Q: The target is an oxidoreductase molybdopterin binding domain-containing protein from Bacillales.

Target sequence: MNDVILITGAVTYQINLDPTVWIFDDRKREMSQWFPGVEGWGMQLGPFLENAQPDPKATHVICHQSTGNKVTISMDQARSAILRFSRDGKPIRPDGPALLYLADGSNVDQPIGYLTRLEVICAEKPLDDPK

Starting minibinder sequence: SNEIKRFSVVLVFEDPATGQRTIPATLTGLISERMVERLLERRIRFAVREQGLNPRYARARISSEDRDYAMSYDERTERVRLRELN

The two are predicted to dock like this:
Amino acid sequence: MNDVILITGAVTYQINLDPTVWIFDDRKREMSQWFPGVEGWGMQLGPFLENAQPDPKATHVICHQSTGNKVTISMDQARSAILRFSRDGKPIRPDGPALLYLADGSNVDQPIGYLTRLEVICAEKPLDDPK
Amino acid sequence: SNEIKRFSVVLVFEDPATGQRTIPATLTGLISERMVERLLERRIRFAVREQGLNPRYARARISSEDRDYAMSYDERTERVRLRELN
Repeated sequence: MNDVILITGAVTYQINLDPTVWIFDDRKREMSQWFPGVEGWGMQLGPFLENAQPDPKATHVICHQSTGNKVTISMDQARSAILRFSRDGKPIRPDGPALLYLADGSNVDQPIGYLTRLEVICAEKPLDDPK
Repeated sequence: SNEIKRFSVVLVFEDPATGQRTIPATLTGLISERMVERLLERRIRFAVREQGLNPRYARARISSEDRDYAMSYDERTERVRLRELN
């Protein structure tokens, strides 16, 4: 089981997100503070993304999943996203190590799981998923 | 030291030949100096063994209560030692 999620792509610094230590991190918050009814601990993605120093022209983030699938979100969605990393007081498995929730709550019922890599891209032309 | 204090920790690899930069670990919270050492050991090991990064370029920014710490890393033993600066 890989406990690390990578931030890669159009960034100055690659980041290893390590949810296994977030229980000690001052920035963790209960998920219910963002999404009533969602249990567990969460961490905002935005500060880590800022530490990666994304290219000013970055437009999207591709969420790579261990299943082989990809989900593309906008840079604004990534900056405000919440990573749930604890369920029932334990690391999230098998769909972890974290679940990505969009700040508007639009994916609360099916957050993006199985995360292995968050790839920052600069899409100068429309992507295949244009909306 | 096993004393619990508020630490801020950033581990960075910067490869001067390629310009590739990686931050394998960050943490700000209540932990001990010994726990910081164990965290850094684990994250350097992952960066080296799984990501192929060169341990010679591992650097850490570590502070607690307005004190800075230097990290030394022994590649043979894979052990981290912290030393408080001033």

All structures and binding effects here are computed, not measured.

Binder strand residue T22 rests against target Q14, and binder helix residue L39 grazes target V21. True or false: T22->V/L39->I strengthens binding.

A: True, predicted binding improves, and this variant becomes the baseline. V22 still meets Q14, while I39 settles against V21. Binder R42 gains a hydrogen bond to target T20, and binder M35 leaves target F24. Valine's preference for strands or isoleucine's closer fit could help, but their effects cannot be separated.

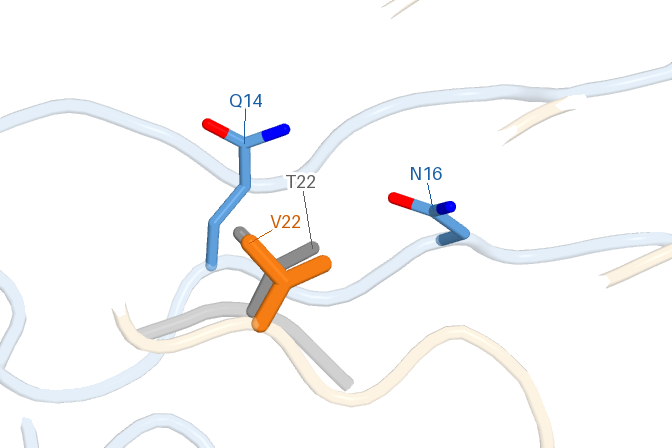
T22->V beside target Q14 and N16, with the old side chain gray, the new one orange and target residues blue. Only one of the repeated predictions is pictured each time, with dashes for its possible hydrogen bonds; a bond that most other predictions lack is treated as absent in the text.

Q: Binder I23 lies against target Y13 and I15, and its strand backbone hydrogen-bonds with those of Q14 and N16. What does I23->N do to affinity?

A: It lowers predicted affinity sharply. The backbone bonds and I15 contact survive, but neither N23 nor binder E14 nestles against Y13. A polar amide probably covers this hydrophobic patch poorly.

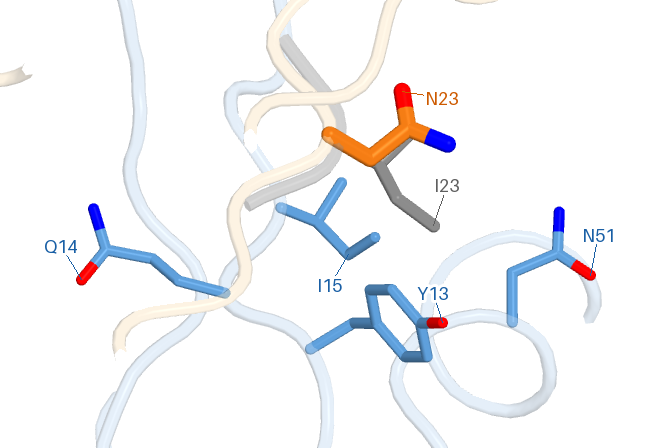
I23->N with target Y13, Q14, I15 and N51.

Q: Binder I39 sits against target V21. Does I39->V reduce the binder's hold?

A: No, the modelled hold is about the same, and the baseline keeps I39. Valine still reaches V21, so the extra carbon appears dispensable.

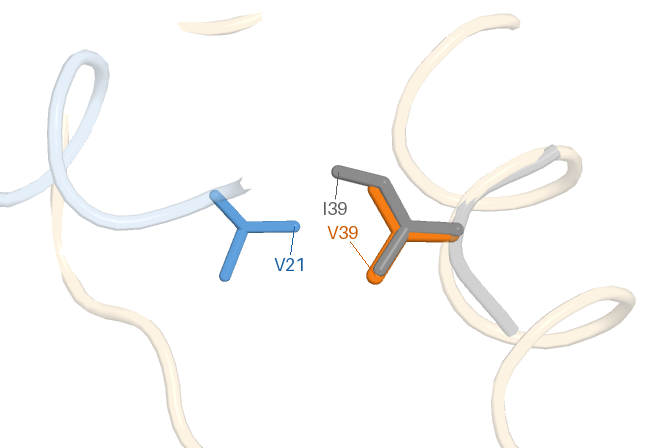
I39->V beside target V21.

Q: Binder strand residue L27 leans on target F24 and D25. Is L27->F affinity-enhancing, affinity-reducing or affinity-neutral?

A: Affinity-neutral in the prediction, so L27 stays. The ring only skims target V21, D25 and R27, while binder T26 picks up target F48. The lost and gained contacts may balance.

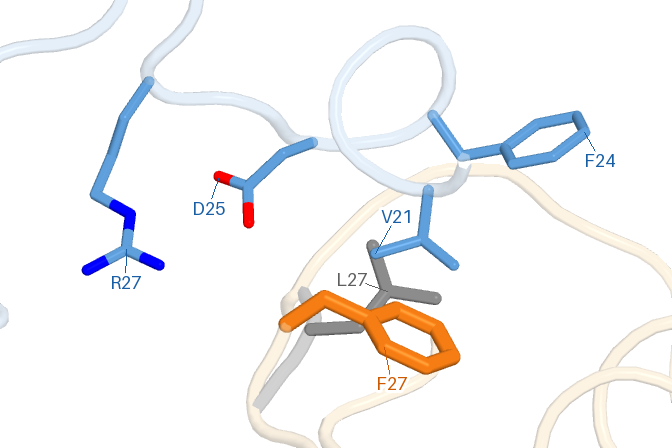
L27->F with target V21, F24, D25 and R27.

Q: Binder I23 covers target Y13 and I15, and binder L27 meets target F24 and D25. Does the I23->H/L27->H variant hold on more tightly?

A: Seemingly not; its predicted grip loosens greatly. H27 keeps leucine's partners, but H23 merely brushes target Q14, I15 and N16, without the backbone bonds. Binder E14 also loses target Y13, and binder R21 loses target T12. Disrupted strand pairing is a plausible cause, though neither mutation is isolated.

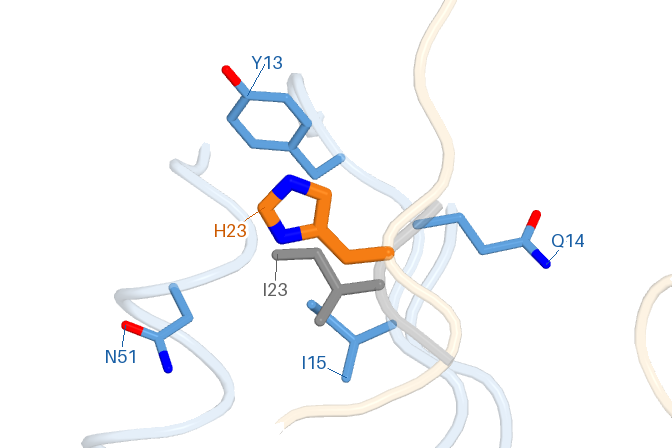
I23->H with target Y13, Q14, I15 and N51.

Q: Binder strand residue T28 shares a backbone hydrogen bond with target D26, and binder I39 meets target V21. Is T28->M/I39->V expected to increase affinity?

A: No; no real change is expected, so neither is kept. Both contacts persist, and M28 adds a backbone bond to target D25 and contact with target R27. Position 28 may work mainly through its backbone.

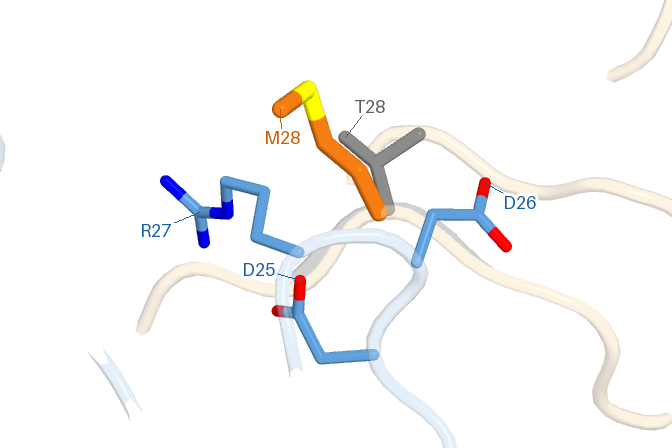
T28->M with target D25, D26 and R27.

Q: True or false: I23->T, at the binder position covering target Y13 and I15, strengthens binding.

A: False; predicted binding gets much weaker. The backbone bonds remain, but both side-chain contacts vanish, and binder E14 and R21 lose target Y13 and T12, respectively. Threonine branches like isoleucine, yet seems too small and polar to replace it.

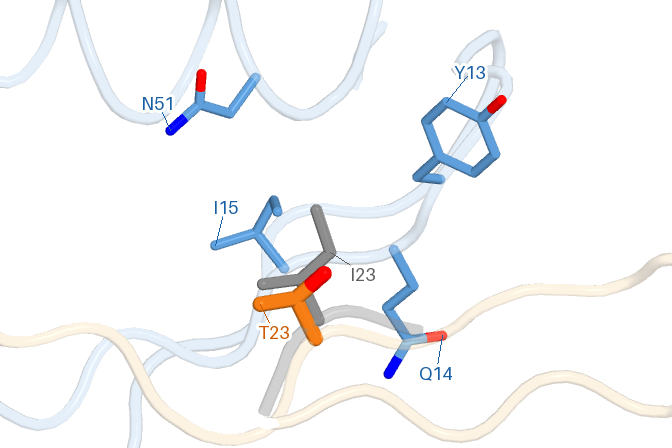
I23->T with target Y13, Q14, I15 and N51.

Q: Binder helix residue Q51 hydrogen-bonds to target N16. What does Q51->Y do to affinity?

A: It lowers computed affinity greatly. Tyrosine lies against target L6 and N16 but loses the hydrogen bond. Contact from a bulky ring apparently cannot substitute for that polar link.

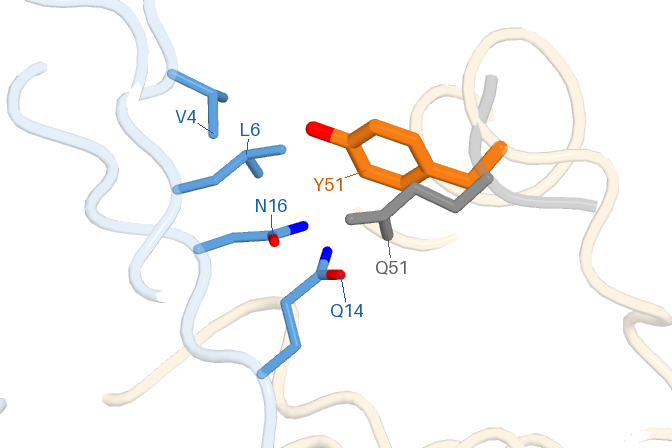
Q51->Y with target V4, L6, Q14 and N16.

Q: Binder helix residue R43 rests against target D18, forming a salt bridge. Does R43->Y reduce the hold?

A: Yes, the predicted hold is reduced. Tyrosine touches target D18 and V21, and binder M35 regains target F24. The likely cost is that position 43 no longer gives the carboxylate a polar bond.

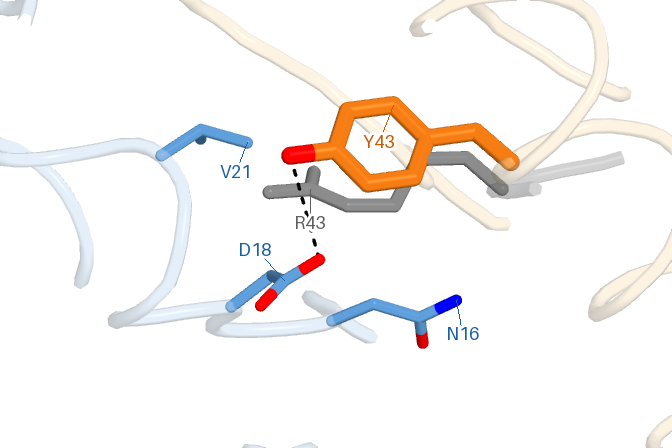
R43->Y with target N16, D18 and V21.

Q: On the binder's strand, L27 contacts target F24 and D25, while L30 grazes target F24 and D26. Categorise L27->R/L30->F: enhancing, reducing or neutral.

A: Strongly affinity-reducing, as modelled. The variant cannot be placed reliably on the target, so contacts cannot explain the loss or assign it to either mutation.

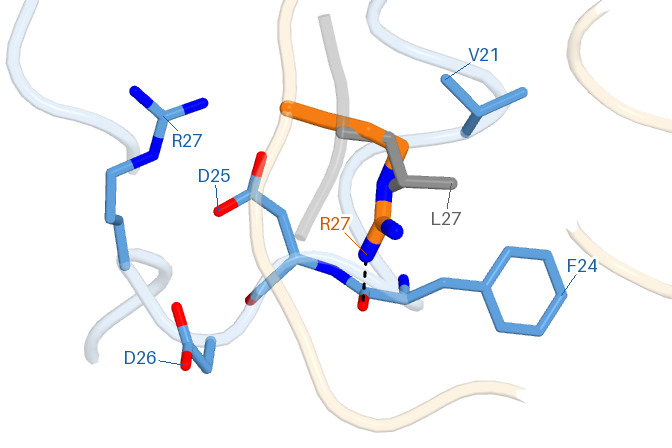
L27->R with target V21, F24, D25, D26 and R27.

Q: Binder strand residue I31 touches target F24, and binder helix residue F46 touches target V4. Does the I31->T/F46->G variant hold on more tightly?

A: Seemingly not; its predicted grip loosens greatly, and its placement is uncertain. Both mutations remove hydrophobic surface, and glycine can destabilise a helix, so either could be responsible.

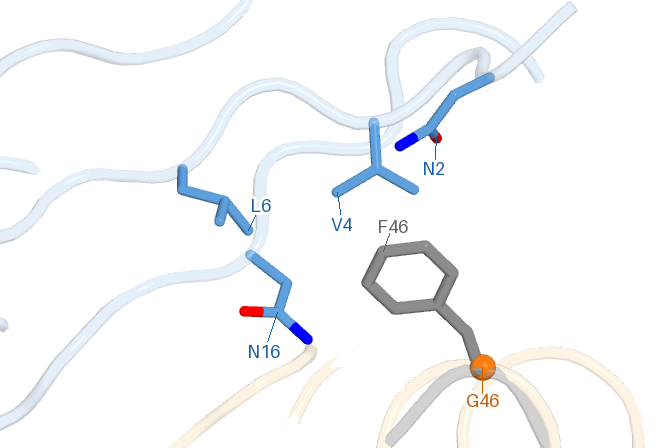
F46->G, overlaid on the baseline's pose, with target N2, V4, L6 and N16.

Q: Binder V12, on the first strand, skims target Y13, and binder I39 meets target V21. Is V12->M/I39->V expected to increase affinity?

A: No; a decrease is expected. M12 lies more fully against Y13, and V39 keeps V21. Since I39->V alone is neutral, methionine is the likelier cause, though the contacts do not show why.

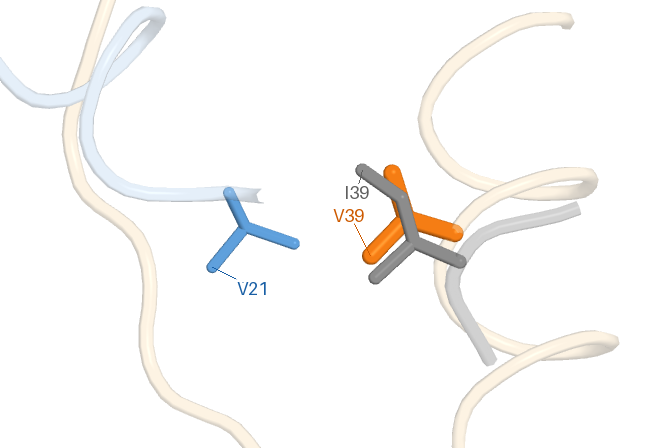
I39->V beside target V21.

Q: Binder R43 bridges to target D18, and binder F46 covers target V4. True or false: R43->H/F46->R strengthens binding.

A: False; predicted binding is essentially unchanged, and the baseline stands. H43 hydrogen-bonds to D18, while R46 keeps V4 and takes over the salt bridge, which may compensate. Binder I39 loses target V21, but binder T28 and M35 gain target D25 and F24, respectively.

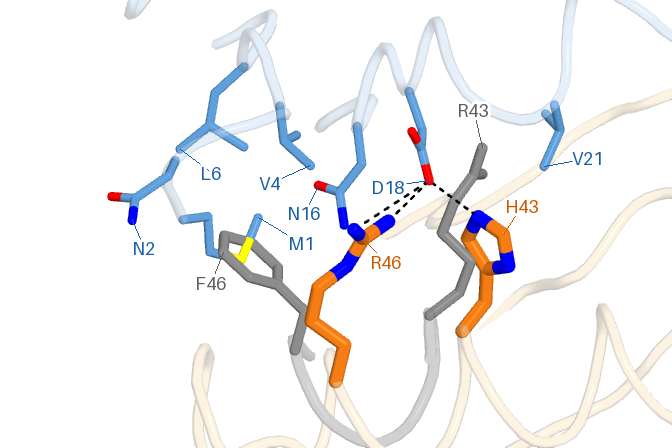
R43->H/F46->R with target residues including V4, D18 and V21.

Q: What does I23->V do to affinity, given the binder isoleucine's contacts with target Y13 and I15?

A: It lowers predicted affinity. Valine retains both partners and the backbone bonds but, being one carbon smaller, probably fills the patch less completely. Its hydrophobicity may explain why it costs less than asparagine or threonine.

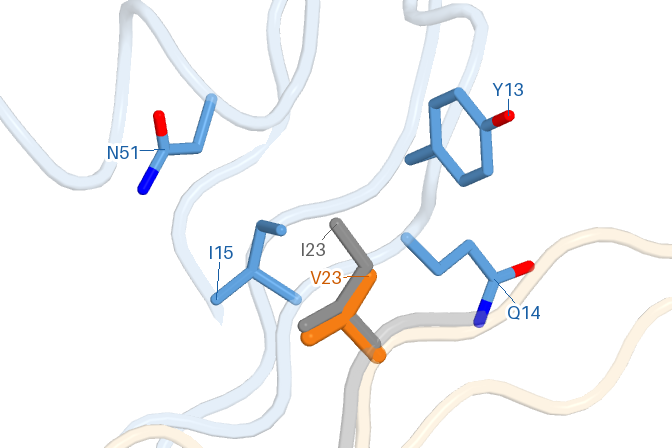
I23->V with target Y13, Q14, I15 and N51.

Q: Binder strand residue P24 only brushes target N16. Does P24->A reduce the hold?

A: No, the modelled hold becomes firmer, and this is the new baseline. Alanine also just brushes N16. Binder M35 regains target F24, while binder R42 loses a salt bridge to target D18. These contacts offer no clear explanation; removing proline's rigid ring may let the strand sit more comfortably.

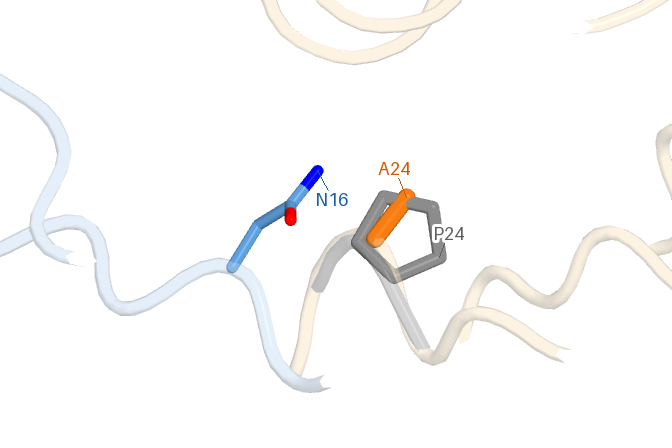
P24->A beside target N16.

Q: Binder L30 grazes target F24 and D26, and binder R43 bridges to target D18. Categorise L30->E/R43->Q: enhancing, reducing or neutral.

A: Neutral for predicted affinity, so neither is kept. E30 stays peripheral, and Q43 hydrogen-bonds to D18. Binder R42 recovers its salt bridge there, and binder I39 reaches target F24. An uncharged donor at 43 may suffice when a neighbour supplies the charge.

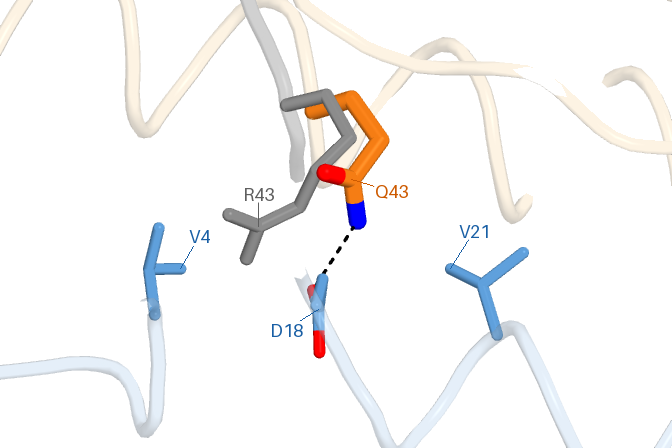
R43->Q with target V4, D18 and V21.

Q: Binder V12 skims target Y13, and binder F46 covers target V4. Does the V12->R/F46->Y variant hold on more tightly?

A: Seemingly not; its computed grip stays similar, and the baseline stands. R12 hardly engages Y13, and tyrosine's ring probably does the same job as phenylalanine's against V4.

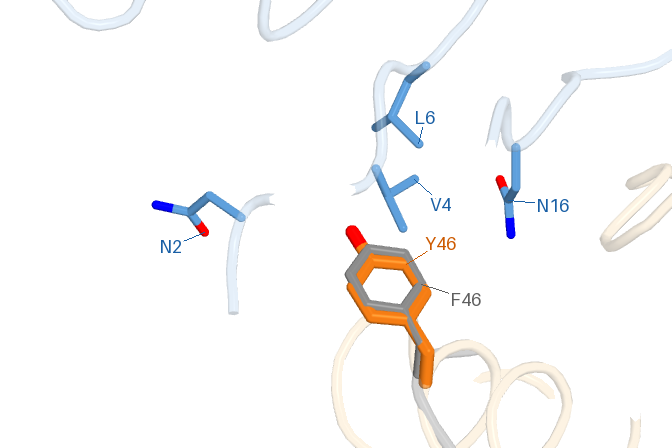
F46->Y with target N2, V4, L6 and N16.

Q: Binder helix residue M35 rests on target F24. Is M35->I expected to increase affinity?

A: No; no change is expected, and M35 stays. Isoleucine makes no lasting target contact, which suggests this link to F24 is optional.

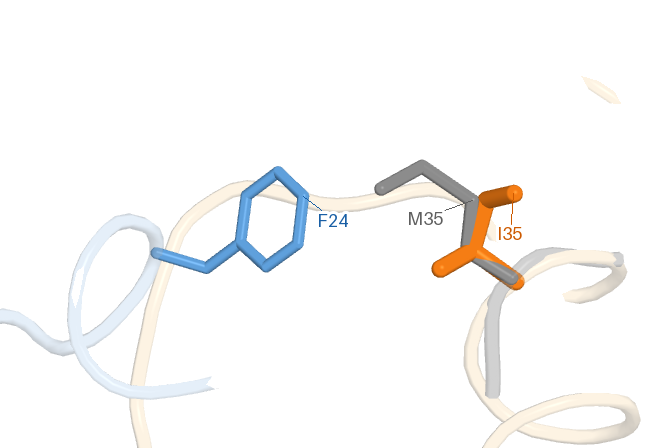
M35->I beside target F24.

Q: Binder strand residue G29 lightly touches target F24 and D26. True or false: G29->M strengthens binding.

A: False; predicted binding gets weaker. Methionine reaches target V21, F24 and D25, but binder L27 loses F24 and D25, and binder I31 loses F24. The added side chain seems to crowd out its neighbours.

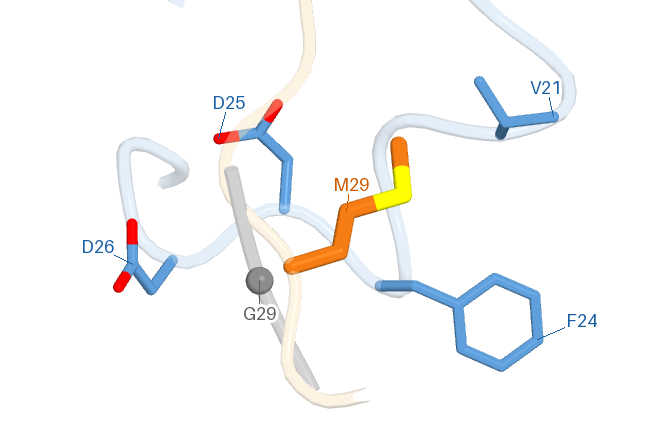
G29->M with target V21, F24, D25 and D26.

Q: Which variant ranks best overall?

A: The one carrying T22->V/P24->A/L39->I. Its predicted binding is far better than the starting design's, and its interface is modelled with confidence.

Final sequence: SNEIKRFSVVLVFEDPATGQRVIAATLTGLISERMVERILERRIRFAVREQGLNPRYARARISSEDRDYAMSYDERTERVRLRELN

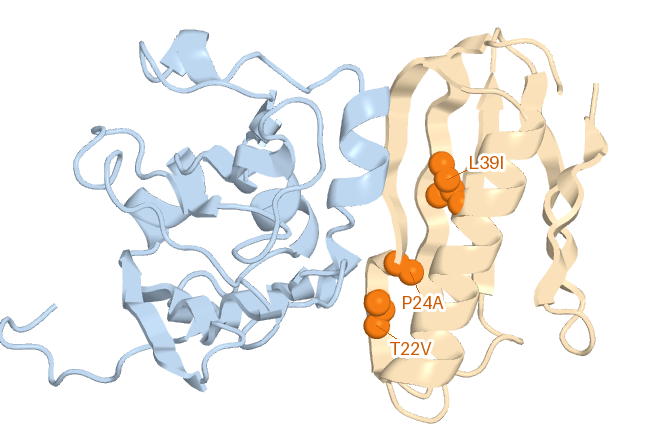
The final complex, with the target pale blue, the binder pale orange and side chains that differ from the start as orange spheres.

Q: What does this target want from a binder?

A: The predictions favor a binder strand whose backbone pairs with target Q14, N16 and D26 through positions 21, 23 and 28. Isoleucine is preferred at 23, over target Y13 and I15, and alanine beats proline at 24. The best design has valine at 22, and binder L27 and I31 give target F24 hydrophobic cover, with G29 apparently leaving them room.

On the binder's helix, they favor isoleucine or valine at 39 against target V21, a polar partner for target D18 at 43 with a positive charge there or nearby, a side chain at 46 large enough to reach target V4, and glutamine at 51 to hydrogen-bond with target N16.

They argue against smaller or polar residues at binder position 23, tyrosine at 43 or 51, and methionine at 29 and probably 12. The pairs L27->R/L30->F and I31->T/F46->G are also strongly disfavored. Added contact tends not to help predicted binding when it costs a polar bond or displaces a well-seated neighbour.